# A nanobody against an AMP-binding enzyme from Aeromonas hydrophila

The surface covered by this nanobody ran along a helix near the start of the target chain, around a proline-containing loop and into a short strand, with a second helix alongside. The target was an AMP-binding enzyme from Aeromonas hydrophila, possibly just one domain of it. All structures and binding outcomes here came from computational prediction, not from measurement.

Target sequence: SWGENIQPETIEQRLVDHPAVAQALVVPMPSDEWGQRPAAFIDWHGEPVPDSELAAWIRNALPGFMVPDHWLPWPDLGGNLKPSRQRLGKIAQQQTTRARQAE

Starting nanobody (VHH): QVQLVESGGGLVQAGGSLRLSCAASGSISDFRAVGWYRQAPGKQRELVAVITSDGKIFYADSVEGRSTISSDNAKNTVYLQLSSLKPEDTAVYYCNAKRPRDPGTRETDSYWGQGTQVTVSS

The predicted pose of the binder on its target:
Amino acid sequence: SWGENIQPETIEQRLVDHPAVAQALVVPMPSDEWGQRPAAFIDWHGEPVPDSELAAWIRNALPGFMVPDHWLPWPDLGGNLKPSRQRLGKIAQQQTTRARQAE
Amino acid sequence: QVQLVESGGGLVQAGGSLRLSCAASGSISDFRAVGWYRQAPGKQRELVAVITSDGKIFYADSVEGRSTISSDNAKNTVYLQLSSLKPEDTAVYYCNAKRPRDPGTRETDSYWGQGTQVTVSS
């Protein structure tokens, strides 16, 4: 239920409060059941932690519907491109299209 | 620029208690989140507990019900009280602090202490 009850900045702030997270960006990603759901790109301070730990971390402070369905690595954008919600959103949608075509 | 100094570790009998302290060289109120990780020999670091500036607290399942995290802004210190200690709690305990996220870059500064050893004997 993206857009009506989810501000991505709220999820991003909770993610970056986690000691292992350096940056986070949350984007909408298509879901067969719910239209659009949160997907999180994570840049780590060193070693990653499991998605289940981040899910519990978010659930501790935010409603369950705000827990991202997808956990994506920080993309390699090249040296002169900056991350943005629009750019990372396109990457997430491309991954969804590619996965559906491969099935 | 910011230094974190852990203290309060040591050798303790199983069933005992310890209070760990994390003192910051700057104002602890400048941090968004302060927490504790631990690392036993041969294992990866494990999150223990975090307190955020809005008062929210997270405890890992392994210590829930046996730990209390709190802050004392006047002393620039965050505390972790561990009770009912078990040999599996033996580890080096590290403090971590994170500043508020920069609005323009979305990045956060993260700081780690040097650690304090906790050893729980059976």
């Amino acid at each position: 239920s993206w857009g009506e009850n989810i501000q991505p900045e709220t999820i991003e702030q909770r993610l970056v409060d986690h000691p292992a997270v350096a940056q986070a960006l949350v984007v909408p990603m298509p879901s067969d059941e719910w239209g659009q759901r949160p997907a999180a790109f994570i840049d780590w301070h060193g070693e990653p932690v499991p998605d289940s730990e981040l899910a519990a971390w978010i659930r501790n402070a935010l409603p369950g519907f705000m827990v991202p369905d997808h956990w994506l690595p920080w993309p390699d954008l090249g040296g002169n491109l900056k991350p943005s919600r629009q750019r990372l959103g396109k990457i997430a949608q491309q991954q969804t299209t590619r996965a559906r075509q491969a099935e | 620029q910011v230094q974190l100094v852990e203290s309060g570790g040591g050798l303790v009998q199983a069933g005992g208690s310890l209070r760990l302290s994390c003192a910051a060289s700057g104002s602890i109120s400048d941090f968004r989140a302060v927490g504790w990780y631990r690392q036993a020999p041969g294992k990866q670091r494990e999150l223990v507990a975090v307190i955020t500036s809005d008062g929210k607290i997270f405890y890992a399942d392994s210590v829930e019900g046996r730990s209390t995290i709190s802050s004392d802004n006047a002393k620039n210190t965050v505390y972790l009280q561990l009770s009912s200690l078990k040999p599996e709690d033996t580890a080096v305990y590290y403090c971590n602090a994170k500043r508020p996220r920069d609005p323009g870059t979305r990045e956060t500064d993260s700081y780690w202490g040097q650690g304090t050893q906790v050893t729980v004997s059976s």

Residues were numbered sequentially along each chain, not by an antibody scheme. At the start, the binder's CDR1 lay against the target's Asp17, its framework surrounded Pro19, and CDR2 rested on the second helix at Trp57, Asn60 and Ala61. CDR3 stretched from the target's Glu12 across the strand to His45. Each round mutated the best design so far, called the reference.

## The binding loops and the two helices

Round 1 combined R32E in CDR1 with R106S in CDR3, and predicted affinity fell sharply. The binder's Arg32 and Arg106 had formed salt bridges with the target's Asp17 and Glu12, respectively. The variant could not be placed reliably, so its contacts were unknown. Removing both bridges while bringing a negative charge near Asp17 was a plausible cause.

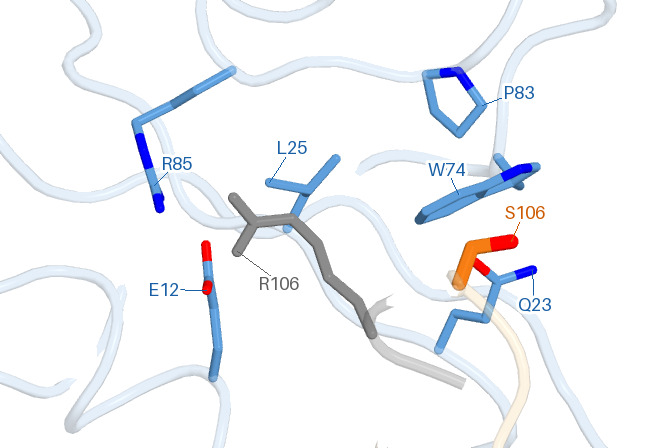
R106S laid onto the earlier design's pose near Glu12, Leu25 and Arg85, with the old side chain gray, the new one orange and target residues blue. Each close-up shows one of several predicted models, with close polar atoms joined by dashes; a bond that most other predictions lack is treated as absent in the text.

In round 2, F58L in CDR2 and T108S in CDR3 were predicted to be harmful. The binder's Phe58 had lain against the target's Trp57 and Asn60, while Thr108 touched Val16 and hydrogen-bonded to the Ala22 backbone. No dependable pose emerged. Leucine may have been a poor substitute for an aromatic ring beside tryptophan, though the mutations were not separated.

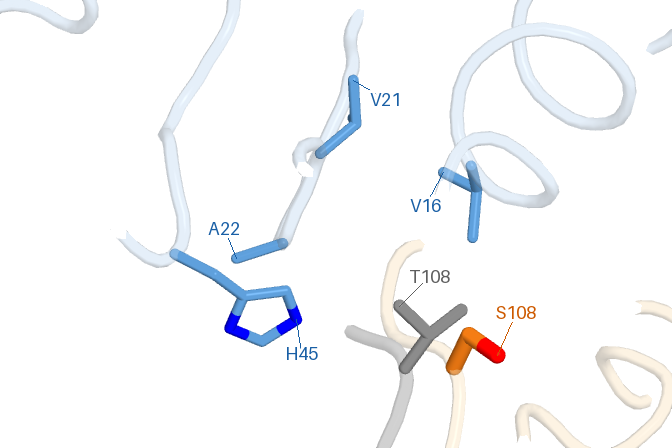
T108S beside the target's Val16, Val21, Ala22 and His45.

Round 3 paired V50L in CDR2 with S110V in CDR3, giving what was expected to be a much weaker binder. Val50 had sat against the target's Pro19 and Trp57, and Ser110 against its His45. The binding mode became uncertain. Leucine may have crowded the former site, or valine may have suited the latter poorly.

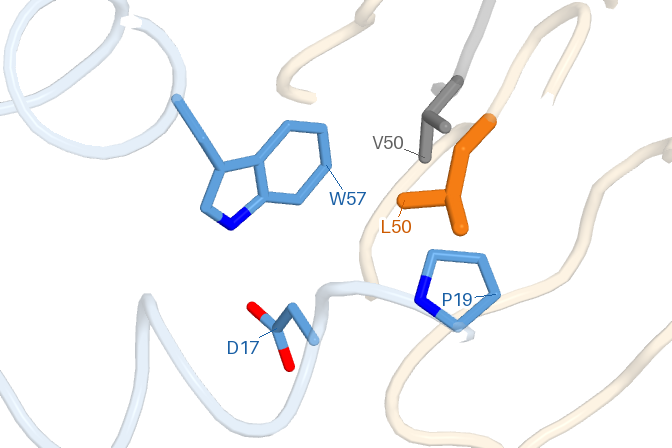
V50L among the target's Asp17, Pro19 and Trp57.

Round 4 introduced T105Y and S110Q, both in CDR3, and was predicted to be harmless. Position 105 traded a glancing contact with the target's Gln23 for equally faint ones with Gln13 and Val16, and Gln110 still met His45. The binder's Arg101 lost its salt bridge to Glu12 without an evident net cost. The starting design remained the reference.

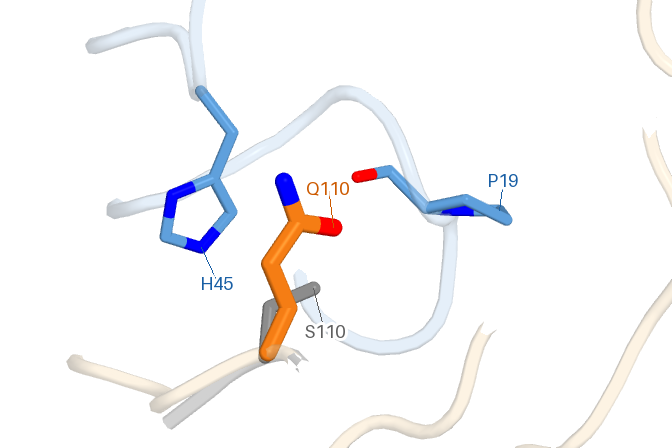
S110Q next to the target's Pro19 and His45.

## The strand edge and the second helix

With R106Y and T108A in round 5, predicted affinity rose. Arg106 had paired with the target's Glu12 and touched Leu25, but also sat close to the positively charged Arg85. Tyr106 nestled against Glu12, Leu25 and Pro83 and made a backbone hydrogen bond with Ala24. Ala108 kept the Val16 contact but not the bonds to Ala22, and the binder's Arg32 and Arg101 both reached Gln13. A neutral ring probably suited this partly hydrophobic site between opposite charges. Both mutations entered the reference.

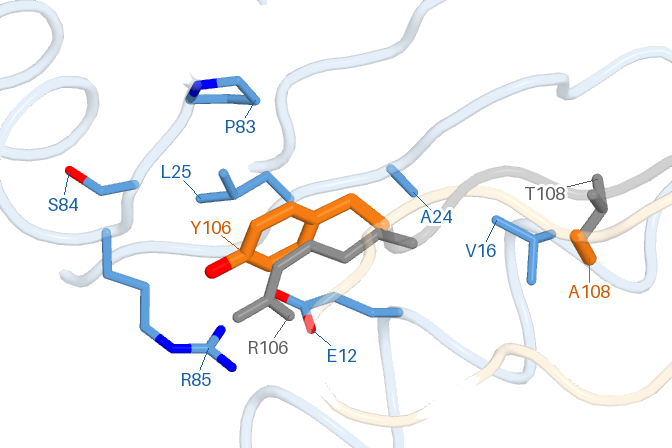
R106Y and T108A with the target's Glu12, Val16, Ala24, Leu25, Pro83 and Arg85.

Round 6 made two conservative CDR2 mutations, K56R and F58Y, and predicted affinity held steady. Arg56 touched the target's Ala61 as lysine had, and Tyr58 covered Trp57 and Asn60 as phenylalanine had. With charge and aromatic character preserved, little changed, and neither mutation was adopted in this round.

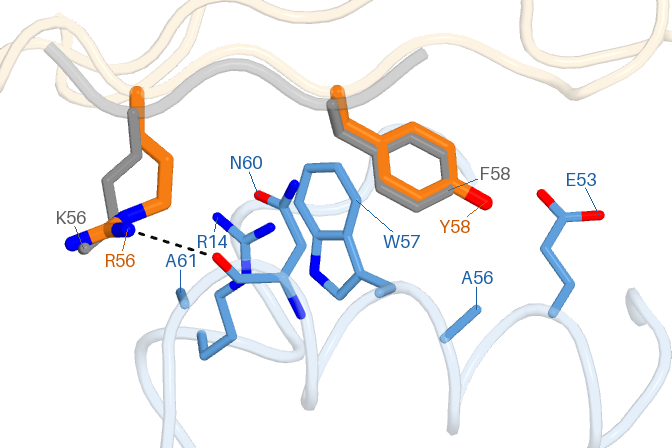
F58Y and K56R facing the target's Trp57, Asn60 and Ala61.

The CDR3 mutations of round 7, P100D and Y106E, were expected to reduce affinity greatly. Asp100, like the proline, only grazed the target's Gln13. Glu106 retained Leu25 but lost Glu12, Pro83 and the bond to Ala24, and the binder's Arg101 lost its hydrogen bond to Gln13. Besides removing the ring, the pair added negative charge near an acidic helix, which probably compounded the loss.

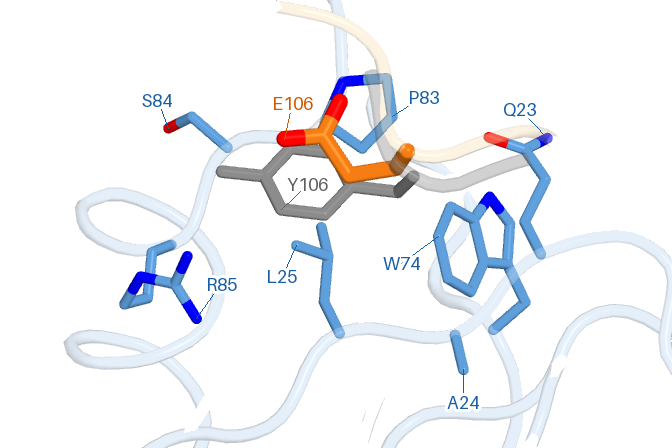
Y106E near the target's Ala24, Leu25, Pro83 and Arg85.

Round 8 joined R32S to F58Y and was expected to yield a stronger binder. Ser32 replaced the arginine's salt bridge to the target's Asp17 with a hydrogen bond and no longer touched Gln13. Tyr58 kept the Trp57 and Asn60 contacts, while the binder's Arg101 gained a bond to the Glu9 backbone. Since F58Y had made no apparent difference alongside K56R, the compact serine was the likelier contributor, though it was never tested alone. Both were carried forward.

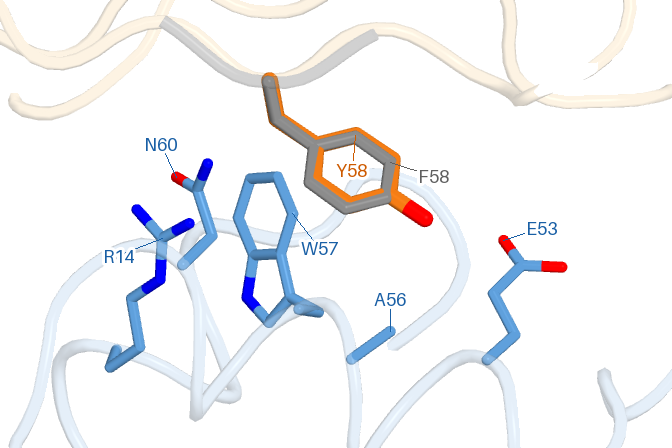
F58Y beside the target's Glu53, Trp57 and Asn60.

## The first helix and the strand

Round 9 tested A33L in CDR1 with Y106W, a pair predicted to be very harmful. Ala33 had lain directly against the target's Asp17, and Tyr106 had occupied the site formed by Glu12, Leu25 and Pro83. The prediction did not settle on a trustworthy complex. Both replacements were larger, so crowding at either site was possible.

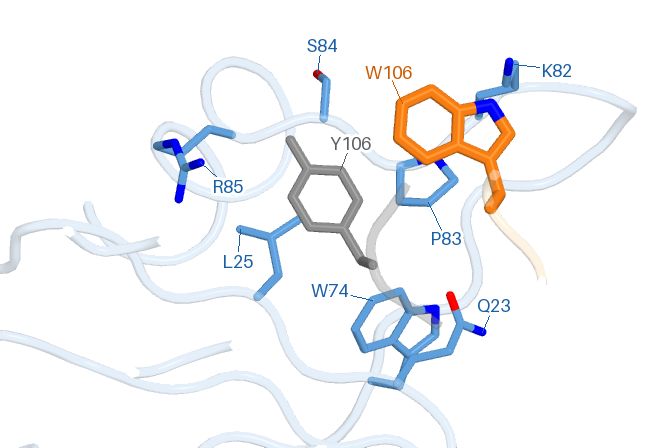
Y106W laid onto the earlier design's pose, near the target's Leu25, Trp74, Pro83 and Arg85.

In round 10, G104V and E107R in CDR3 were expected to enhance affinity. Glu107 had merely rested against the target's Gln23; Arg107 also hydrogen-bonded to it and formed a salt bridge with Asp43. Val104 brushed Lys82 and Pro83, where glycine had made no lasting contact. The binder's Arg101 exchanged its Glu9 bond for close contact along Glu9, Glu12 and Gln13, and Val50 left Pro19. The charge reversal near Asp43 offered the clearest explanation, although valine may have contributed. This variant became the reference.

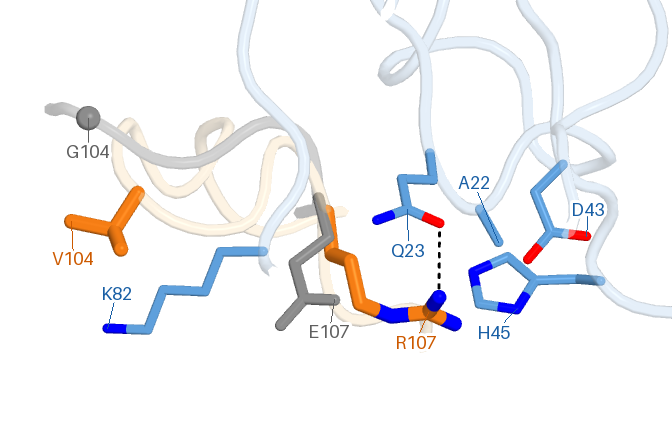
E107R and G104V with the target's Gln23, Asp43 and Lys82.

Predicted affinity fell in round 11, which carried I57V in CDR2 and Y106N. The binder's Val57 preserved the backbone hydrogen bond to the target's Asn60. Asn106, however, held only Leu25, and the neighboring Thr105 and Arg107 lost their hydrogen bonds to Gln23. The tyrosine seemed to support this whole stretch of CDR3.

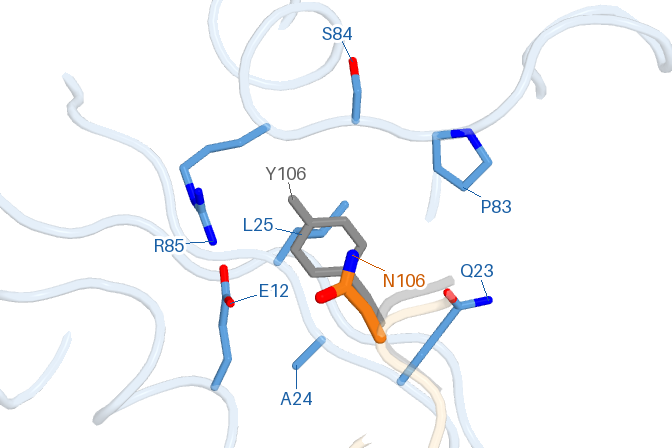
Y106N amid the target's Glu12, Gln23, Ala24, Leu25 and Pro83.

Round 12, with I57H and P100Y, was expected to produce a far weaker binder. His57 kept the backbone bond to the target's Asn60, and Tyr100 made fuller contact than proline, against Gln13 and Val16. Yet the binder's Arg101 drew away from Glu9 and Glu12, and its Leu47 left the target's Trp57. Replacing the rigid proline may have unsettled the loop, outweighing the added contact.

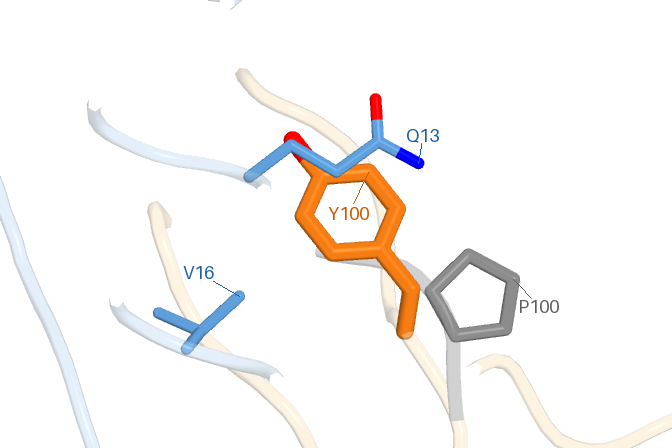
P100Y against the target's Gln13 and Val16.

Round 13 restored the original arginines through S32R and Y106R, and was predicted to be harmful. Arg32 regained its salt bridge to the target's Asp17, but the binder's Ala33 and Lys98 lost contact with that residue. Arg106 touched only Gln23, abandoning the tyrosine's site. A recovered salt bridge apparently could not make up for the poorer fit.

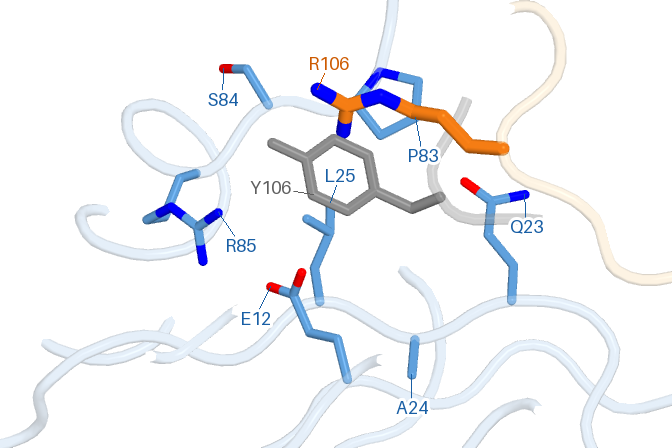
Y106R with the target's Glu12, Gln23, Leu25, Pro83 and Arg85.

P100S and R107G, in round 14, were expected to reduce affinity. Ser100 stayed at the fringe of the target's Gln13. Gly107 only skimmed Val16, Ala22 and Gln23, giving up the Gln23 hydrogen bond and the Asp43 salt bridge. This fitted a useful role for the arginine, although losing proline and adding glycine could also have loosened CDR3.

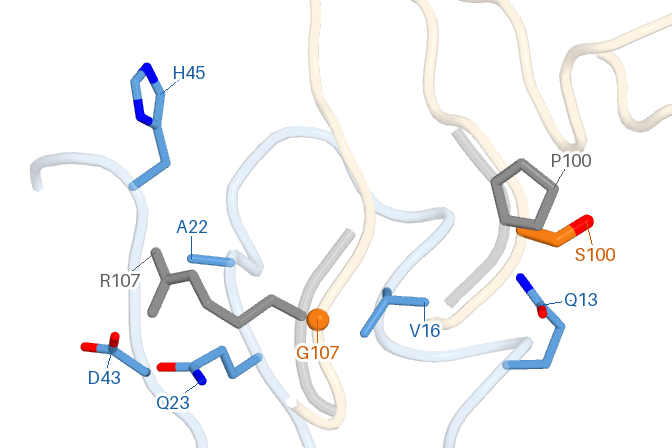
R107G and P100S near the target's Gln13, Val16, Gln23 and Asp43.

## Around the target's Pro19 and His45

Round 15 brought together N96L and Y106A in CDR3, and predicted affinity dropped steeply. Leu96 touched the target's Pro19 as asparagine had, but the binder's Trp112 lost that contact. Ala106 made only faint contacts with Val16 and the strand, and Arg101 left Glu9. A methyl group probably could not fill the tyrosine's place, and a new hydrogen bond from Ser110 to the target's His45 did not compensate.

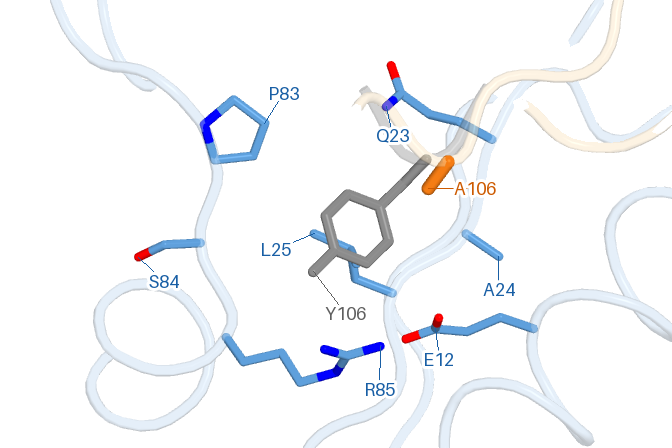
Y106A near the target's Glu12, Ala24, Leu25 and Pro83.

In round 16, I57Y and S110R were predicted to be harmless. Tyr57 lost the backbone bond to the target's Asn60. Arg110 kept His45 and reached Pro19, hydrogen-bonding to its backbone, while the binder's Trp112 moved off Pro19. Gains and losses seemed to cancel, and the reference was unchanged.

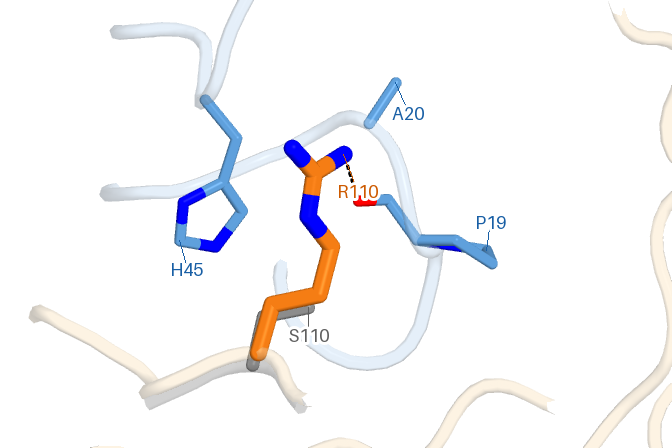
S110R beside the target's Pro19, Ala20 and His45.

Round 17 paired A33N with S110Y and was expected to reduce affinity severely. The original residues had touched the target's Asp17 and His45, respectively, but the variant's placement was too uncertain to interpret. Together with round 9, this suggested little spare room at position 33, although neither round isolated that position.

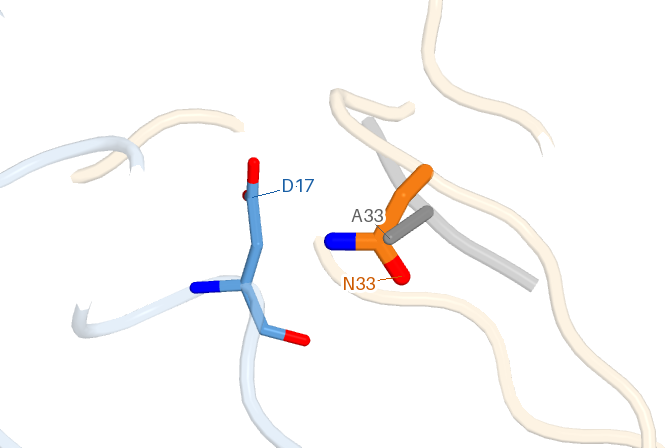
A33N next to the target's Asp17.

Round 18 introduced N96Q and S110T, leaving predicted affinity about level. Gln96 added a hydrogen bond to the backbone of the target's Pro19, and Thr110 added one to His45. Meanwhile, the binder's Tyr37 lost Pro19 and its Leu47 lost the target's Trp57. The extra bonds brought no evident net benefit, and neither mutation was kept.

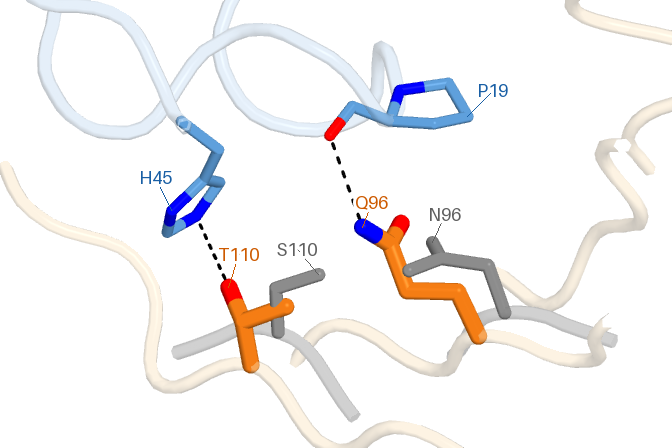
S110T and N96Q with the target's Pro19 and His45.

## What the target wants from a binder

The best design was the one from round 10, carrying R32S, F58Y, G104V, R106Y, E107R and T108A. It had a confidently modelled interface and was expected to be a much stronger binder than the start.

Final sequence: QVQLVESGGGLVQAGGSLRLSCAASGSISDFSAVGWYRQAPGKQRELVAVITSDGKIYYADSVEGRSTISSDNAKNTVYLQLSSLKPEDTAVYYCNAKRPRDPVTYRADSYWGQGTQVTVSS

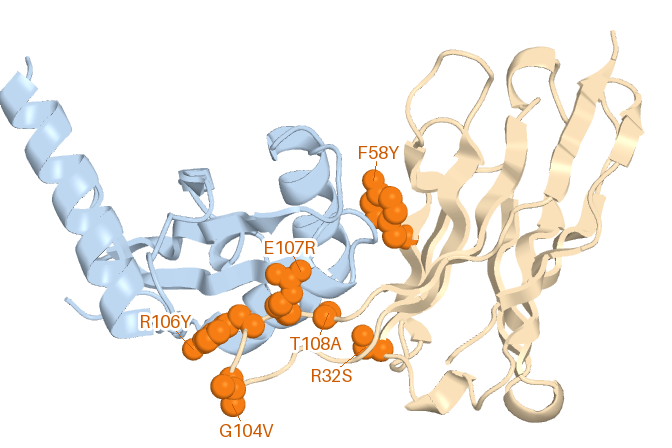
The final complex, with the target pale blue, the binder pale orange and side chains that differ from the start as orange spheres.

The predictions favored a CDR3 fitted closely to the target's first helix and strand. They preferred tyrosine at binder position 106, against the target's Glu12, Leu25 and Pro83; every replacement fared worse, though always with a second mutation. At 107 they favored arginine, reaching Gln23 and Asp43, with alanine accepted at 108 beside Val16. The binder's Lys98, bonded to the backbone of the target's Val16, His18 and Val21, and its Arg101, paired with Glu12, were prominent contacts but were never mutated.

Opposite the target's Asp17, the predictions favored small residues, serine at 32 and alanine at 33. Binder position 58 accepted phenylalanine or tyrosine against the target's Trp57, while the framework's Tyr37, Leu47 and Trp112 enclosed Pro19. Position 110 tolerated serine, threonine, glutamine and arginine.

The mutations to avoid, judging from these paired predictions, were acidic residues at 32 or 106, larger side chains at 33 or 50, valine or tyrosine at 110, and the loss of Pro100 or Arg107. An added salt bridge or hydrogen bond was no guarantee of higher predicted affinity when neighboring contacts slipped.